Biochemist: The target is a cupin domain-containing protein from Pseudonocardia.

Target sequence: MIRTGLDEITVLATSSQTGGALFAMQIRMPPGGGPPVMHRHDPGEVYYVQSGEFTFYIGGADDPDRRRVTARAGDAVPLAGRTPHTVRNESSEDAVAFVVHAPGAPMEGFLRAVAALEGRPGIDEVLVVAERNGIELLGPIP

Starting minibinder: MIPVGILGIDTSDPEYLESMLEELAKKIKRARKIVKEEGSEEEKKILKTLEAVYEALKKEYEKLQ

Modelled complex:
Amino acid sequence: MIRTGLDEITVLATSSQTGGALFAMQIRMPPGGGPPVMHRHDPGEVYYVQSGEFTFYIGGADDPDRRRVTARAGDAVPLAGRTPHTVRNESSEDAVAFVVHAPGAPMEGFLRAVAALEGRPGIDEVLVVAERNGIELLGPIP
Amino acid sequence: MIPVGILGIDTSDPEYLESMLEELAKKIKRARKIVKEEGSEEEKKILKTLEAVYEALKKEYEKLQ
């Protein structure tokens, strides 16, 4: 349903369908996909990996407990709200996961705003959409 | 939520990354001047965000070289 950059997102349940509680999606991330920027946001999320391999970077540069987690089919990776993180596909194959966010509206709002951008967005558009939807952009993967 | 490829940024396209880095460098230069003159917390936060994105995209660009 939503196609952005290298990644493909299919909306599985909207926030309104769950009374605001959840936003659920499937992501297909090709090799080299995923955000190169560590970020955080208020909603928590869970990835349930359906196929391929995802690499999660969890925790900021100054966090002594920061982790690099590789997850494959059948693995679940929970991310508490406000946790610095990003997710990449560093493998040579497509990776697919079911992802749920709670509460749902902020992340759904972000994704729909990204999908509304046409062509190759300028950096100003990127920064405005992130700010409006509570997405903090933190820096490179440590 | 994951910013999906930083809002459609093709991190495998070095020409696209280079153009984004050039744009960011100009904005960082302006933001640094504003912070030096005004010093507001909001302006410092904007600069920090610009630098964060710049460093992340630069790292991706270097992987392609």

Structures and binding changes alike are computed predictions, not laboratory measurements.

What happens in the first step, with the binder mutations Tyr16Asp and Lys27Arg?

Structural biologist: Tyr16 lies against the target's Arg120 and hydrogen-bonds to its Pro121 backbone, while Lys27 touches target Ile123 and forms a salt bridge with Asp124. The modelled interface improves, making this the best design so far. Asp16 has no steady contact, but Arg27 keeps the bridge, and in a shifted pose binder Arg30 also pairs with Asp124. That extra charge pairing may help, though neither mutation can be credited alone.

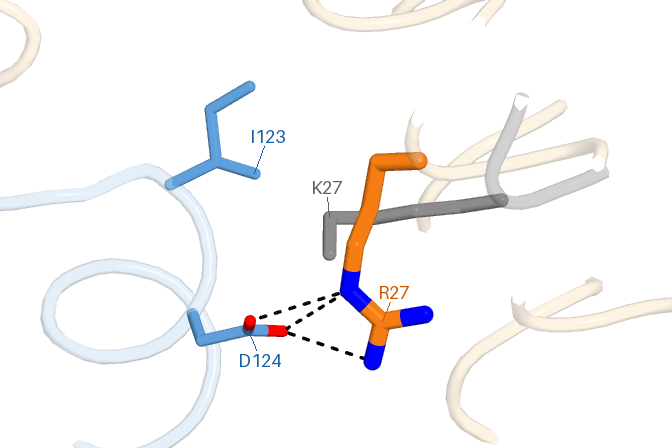
Lys27Arg beside target Ile123 and Asp124, with the old side chain gray, the new one orange and target residues blue. These views use one predicted model apiece and draw its polar contacts as dashes; the discussion ignores those that don't recur across predictions.

Biochemist: Building on that, what about Met20Trp and Ala52Phe?

Structural biologist: Met20, in the binder's first helix, rests on target Ile123; Ala52, in its second, meets Leu138. The modelled interface deteriorates sharply, so both are dropped. Trp20 lies against Arg120 instead, Phe52 reaches Leu138 and Gly139, and binder Val53 loses Leu137. Either ring could be too bulky.

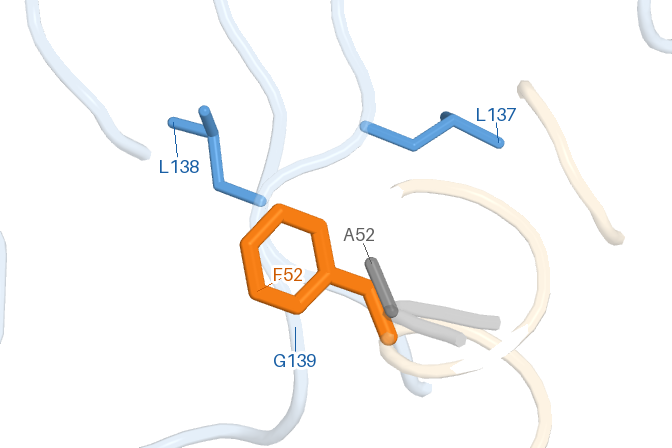
Ala52Phe with target Leu137, Leu138 and Gly139.

Biochemist: And Asp10Glu with Glu60Gly?

Structural biologist: Asp10, in a binder loop, touches target Leu6. Glu60 sits against target Pro36 and pairs with Arg88. The modelled interface deteriorates badly, and no reliable pose emerges. Glycine cannot make that salt bridge and tends to destabilize helices, but Glu10 may share the blame.

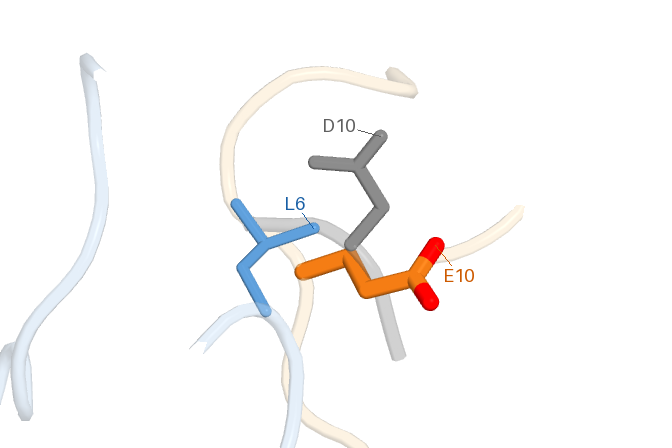
Asp10Glu near target Leu6.

Biochemist: How do Met1Phe and Glu55Arg fare?

Structural biologist: Met1 contacts the target's Met25 and Ile27, with a backbone hydrogen bond to His39; Glu55 leans on its Pro140. The modelled interface is essentially unchanged, so neither is kept. Phe1 touches more of the target, including Ile9, Met29 and Pro35, without evident benefit. Arg55 still meets Pro140, suggesting that charge matters little there.

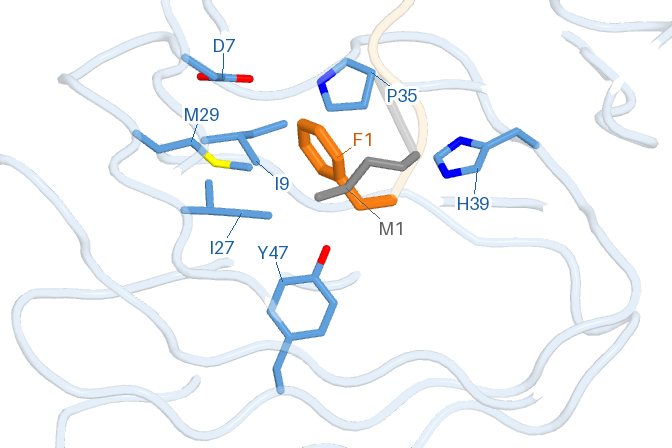
Met1Phe among target residues including Ile9, Ile27, Met29 and Pro35.

Biochemist: What about Val53Phe and Ala56Leu, in the second helix?

Structural biologist: Val53 nestles against target Leu137, and Ala56 against Val37 and Pro140. There is a large deterioration in the modelled interface. The pose shifts, bringing both new side chains onto Pro36, and binder Ala52 loses Leu138. This helix face probably sits too close to the target for both enlargements.

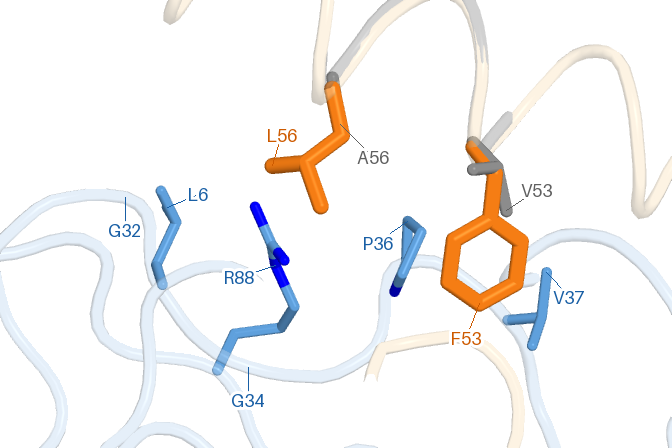
Val53Phe and Ala56Leu near target Pro36 and Val37, with the old binder laid onto the new pose.

Biochemist: Next, Ile2Ala with Glu55Gly?

Structural biologist: Ile2, in the binder's strand, only grazes target Pro35 and Phe110, while Glu55 rests on Pro140. The modelled interface holds level, and the best design so far stands. Ala2 brushes Pro35 and His39, and Gly55 hardly reaches Pro140. Neither original side chain seems essential in this pose.

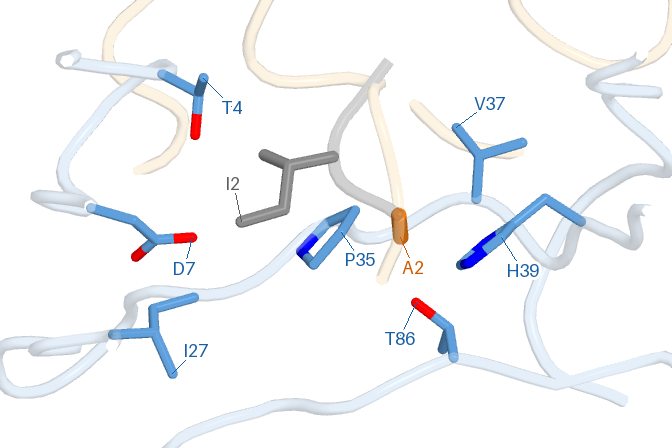
Ile2Ala with target residues including Pro35 and His39.

Biochemist: What do Glu23Pro and Glu42Arg do?

Structural biologist: Glu23 touches the target's Ile123; Glu42 has no regular partner. Little changes in the modelled interface, and both are set aside. Pro23 loses its contact and Arg42 forms a salt bridge with target Glu131. Binder Ser19 gains a hydrogen bond to Arg120, while Arg30 loses its bridge to Asp124, so gains and losses may cancel.

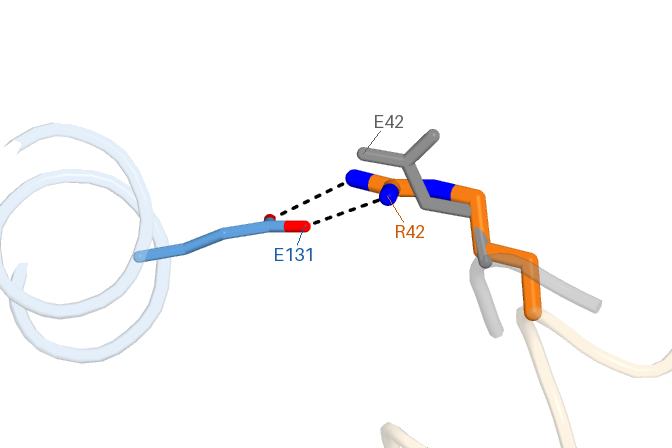
Glu42Arg with target Glu131.

Biochemist: And Pro3Leu plus Glu55Asp?

Structural biologist: Pro3 lies against target Phe110 and Leu137, and Glu55 against Pro140. The modelled interface stays about the same, so neither carries forward. Both replacements keep those partners. Leucine presumably offers this hydrophobic patch much what proline does, and position 55 again looks tolerant.

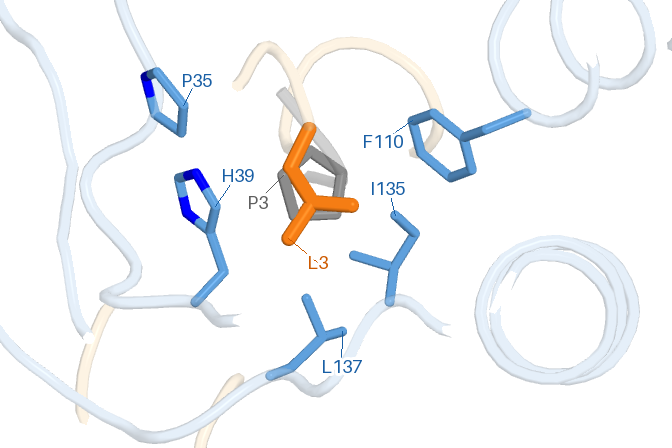
Pro3Leu with target residues including Phe110 and Leu137.

Biochemist: What comes of Val4Phe and Ser12Thr?

Structural biologist: Val4, in the strand, contacts the target's Pro36 and Val37; Ser12, in a loop, has no steady partner. The modelled interface improves, and this becomes the best design so far. Phe4 also covers Pro35, Thr12 meets Gly32, and the backbones of binder Pro3 and Gly5 hydrogen-bond to target Thr4. Aromatic rings pack well against proline, a plausible contribution, though the two mutations are not separated.

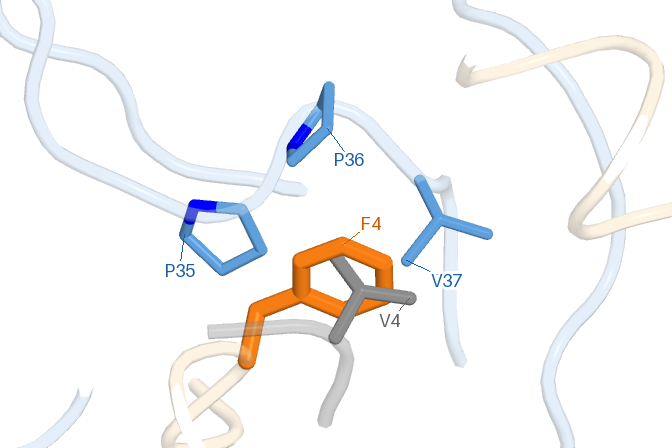
Val4Phe against target Pro35, Pro36 and Val37.

Biochemist: From there, Gly5Ala and Ala52Ile?

Structural biologist: Gly5 makes that backbone bond to target Thr4, and Ala52 touches Leu138. The modelled interface deteriorates greatly. Ala5 packs against Thr4 and bonds to the target's Gly5 backbone, and Ile52 adds Leu137, but binder Met1 loses hydrogen bonds to Glu45 and His85. The loop may need glycine's flexibility, or branched isoleucine may crowd the helix.

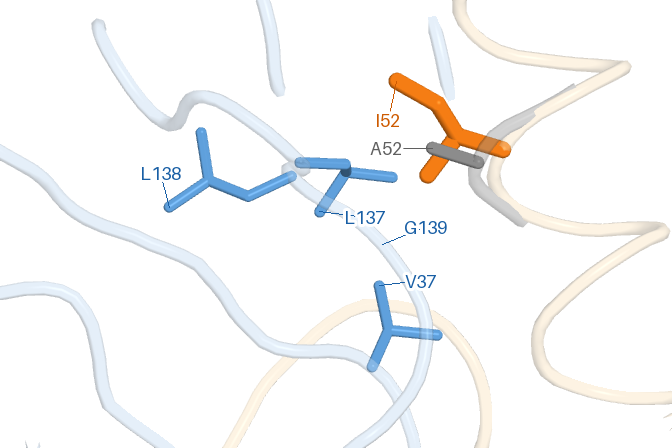
Ala52Ile with target Val37, Leu137, Leu138 and Gly139.

Biochemist: What does Glu60Phe do alone?

Structural biologist: Glu60 packs against target Pro36 and pairs with Arg88. With this mutation the modelled interface deteriorates. Phe60 touches both residues but cannot form a salt bridge. Together with the earlier step containing glycine here, that suggests Arg88 favors an acidic partner.

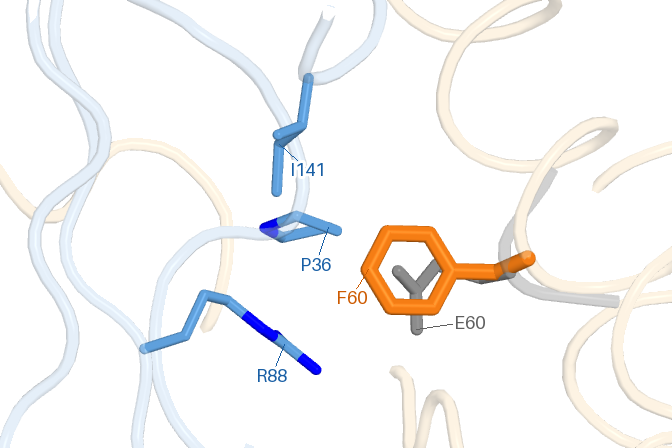
Glu60Phe with target Pro36, Arg88 and Ile141.

Biochemist: And Ala52Asn by itself?

Structural biologist: Ala52 rests on the target's Leu138. The modelled interface is about as good as before, and alanine stays. Asn52 touches Leu138 and Gly139 and hydrogen-bonds to the Leu137 backbone. A modest polar side chain seems to fit, though its bond may merely replace one with water.

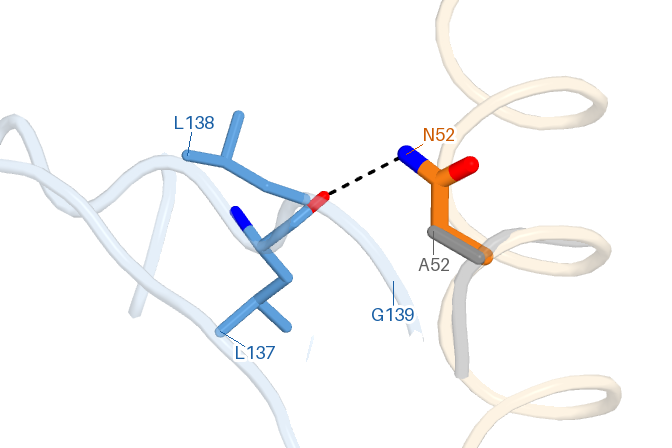
Ala52Asn beside target Leu137, Leu138 and Gly139.

Biochemist: How about its neighbor, with Val53Asn?

Structural biologist: Val53 packs against target Leu137. The modelled interface deteriorates severely. Asn53 scarcely reaches Val37 and Leu137, and binder Met1 and Ile2 lose backbone hydrogen bonds. This single mutation suggests a need for hydrophobic packing, while the earlier step containing phenylalanine hints that size matters too.

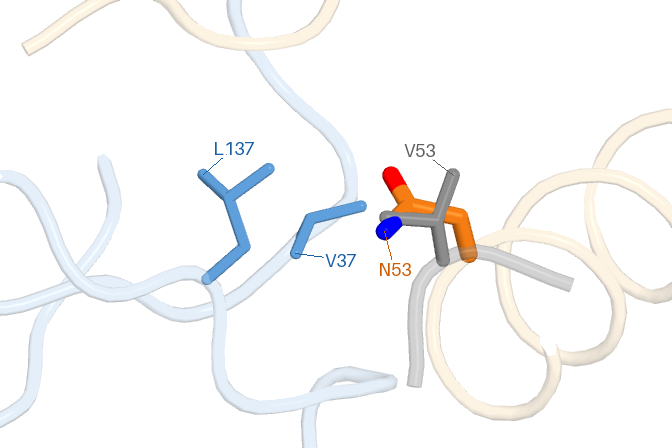
Val53Asn with target Val37 and Leu137.

Biochemist: What happens with Ile2Pro and Ala52Gly?

Structural biologist: Ile2 now contacts target Pro35, His39, Phe110 and Ile135, with a backbone bond to His39; Ala52 meets Leu138. No real change appears in the modelled interface, and neither mutation is retained. Pro2, lacking a backbone NH, loses the bond and touches Met107 and Phe110, while Gly52 only skims the surface. Binder Met1 finds new partners, which may compensate.

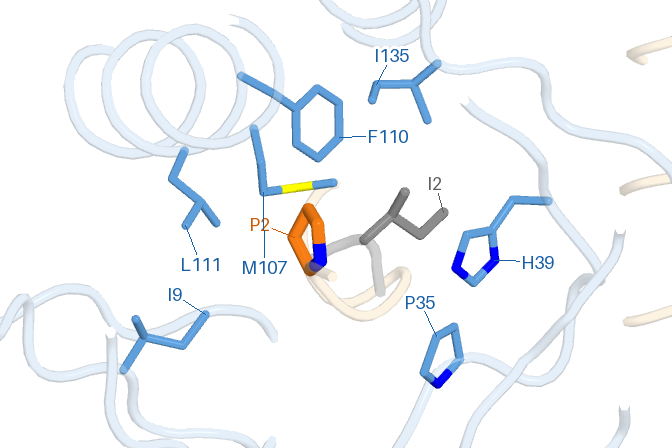
Ile2Pro among target residues including His39, Met107 and Phe110.

Biochemist: And Pro3Arg?

Structural biologist: Pro3 lies against the target's Thr4, Phe110 and Leu111, and its backbone hydrogen-bonds to Thr4. The modelled interface improves, giving a new best design so far. The pose shifts: Arg3 touches target Leu6 and forms a salt bridge with Glu8, while binder Ile2 and Phe4 make backbone-to-backbone bonds with Ile9 and Asp7. Leucine also removed the proline, without a gain in its step, so the charge pairing may be what favors this strand alignment.

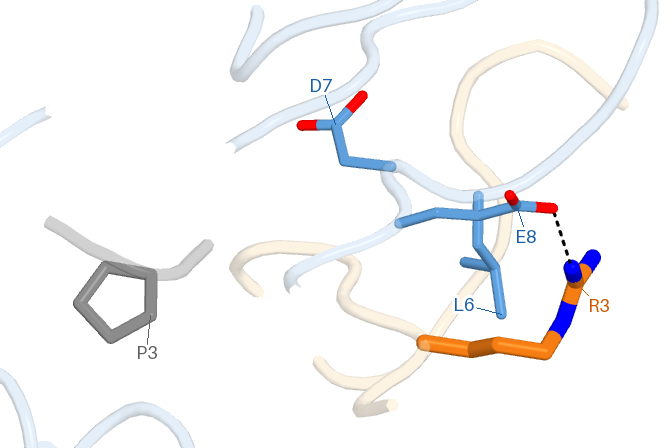
Pro3Arg with target Leu6, Asp7 and Glu8, the old binder laid onto the new pose.

Biochemist: With that in place, Leu7Ile and Leu64Ala?

Structural biologist: Leu7, in a binder loop, contacts target Val126; Leu64 has no consistent target contact. The modelled interface deteriorates markedly, so both leucines stay. Ile7 only grazes Pro121, Ile123 and Val126, Ala64 still has no partner, and binder Glu15 loses its bridge to Arg120. Isoleucine branches nearer the backbone and may fit poorly, though Ala64 could affect the binder's own fold.

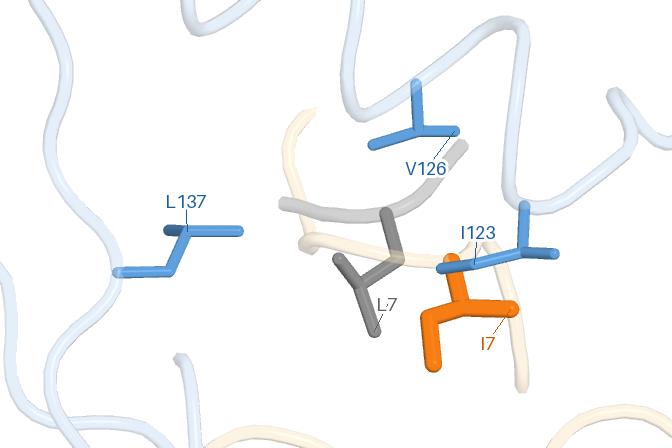
Leu7Ile with target Ile123, Val126 and Leu137.

Biochemist: What about Ala56Ile with Lys59Tyr?

Structural biologist: Ala56 sits against target Val37 and Pro140, and Lys59 hydrogen-bonds to the Ile141 backbone. The modelled interface deteriorates steeply, leaving no trustworthy pose to inspect. Crowding at position 56 would fit the earlier leucine result, but losing the lysine could also contribute.

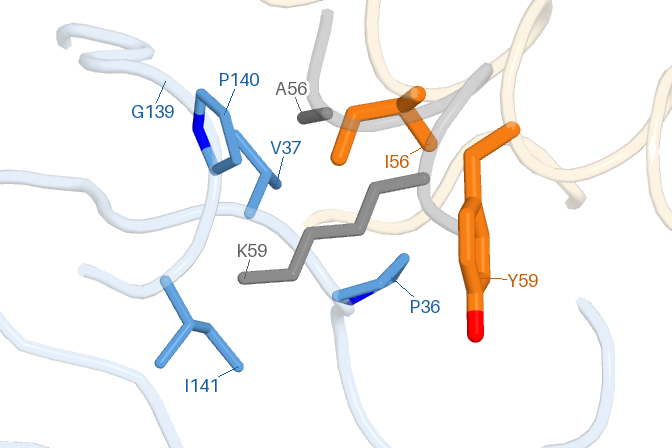
Ala56Ile and Lys59Tyr near target Val37, Pro140 and Ile141.

Biochemist: Which design comes out best overall?

Structural biologist: The one carrying Pro3Arg, Val4Phe, Ser12Thr, Tyr16Asp and Lys27Arg. Its modelled interface is confidently predicted and greatly improved over the start.

Final sequence: MIRFGILGIDTTDPEDLESMLEELAKRIKRARKIVKEEGSEEEKKILKTLEAVYEALKKEYEKLQ

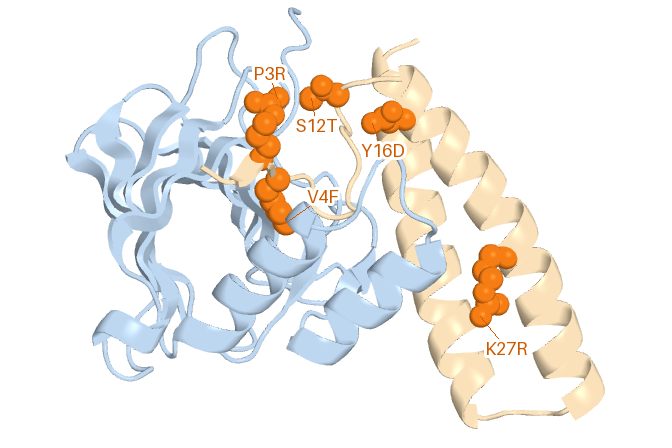
The whole final complex, with the target pale blue, the binder pale orange and side chains that differ from the start as orange spheres.

Biochemist: So what does this target want from a binder?

Structural biologist: The predictions favor a short strand paired with the target's Asp7 to Ile9, with arginine at binder position 3 facing Glu8. In that pose, Phe4 packs against target Ile9, Phe110, Leu111 and Val114, and hydrophobic Ile6 and Leu7 reach Phe110 and Val126, respectively.

Along the first helix, the favored design puts Met20, Leu24 and Arg27 against target Ile123, with complementary charges around them: Glu15 and Asp16 for Arg120, and Arg27 for Asp124.

On the second helix, single mutations support a compact hydrophobic residue at 53, facing target Leu137, and an acidic one at 60, facing Arg88. Position 55 tolerates variety, and 52 accepts alanine, glycine or asparagine.

The predictions argue against a polar residue at 53 or losing the charge at 60. Bulky hydrophobic residues at 52, 53 and 56, and replacing Gly5 or Leu7, also look best avoided, though that evidence comes only from paired mutations.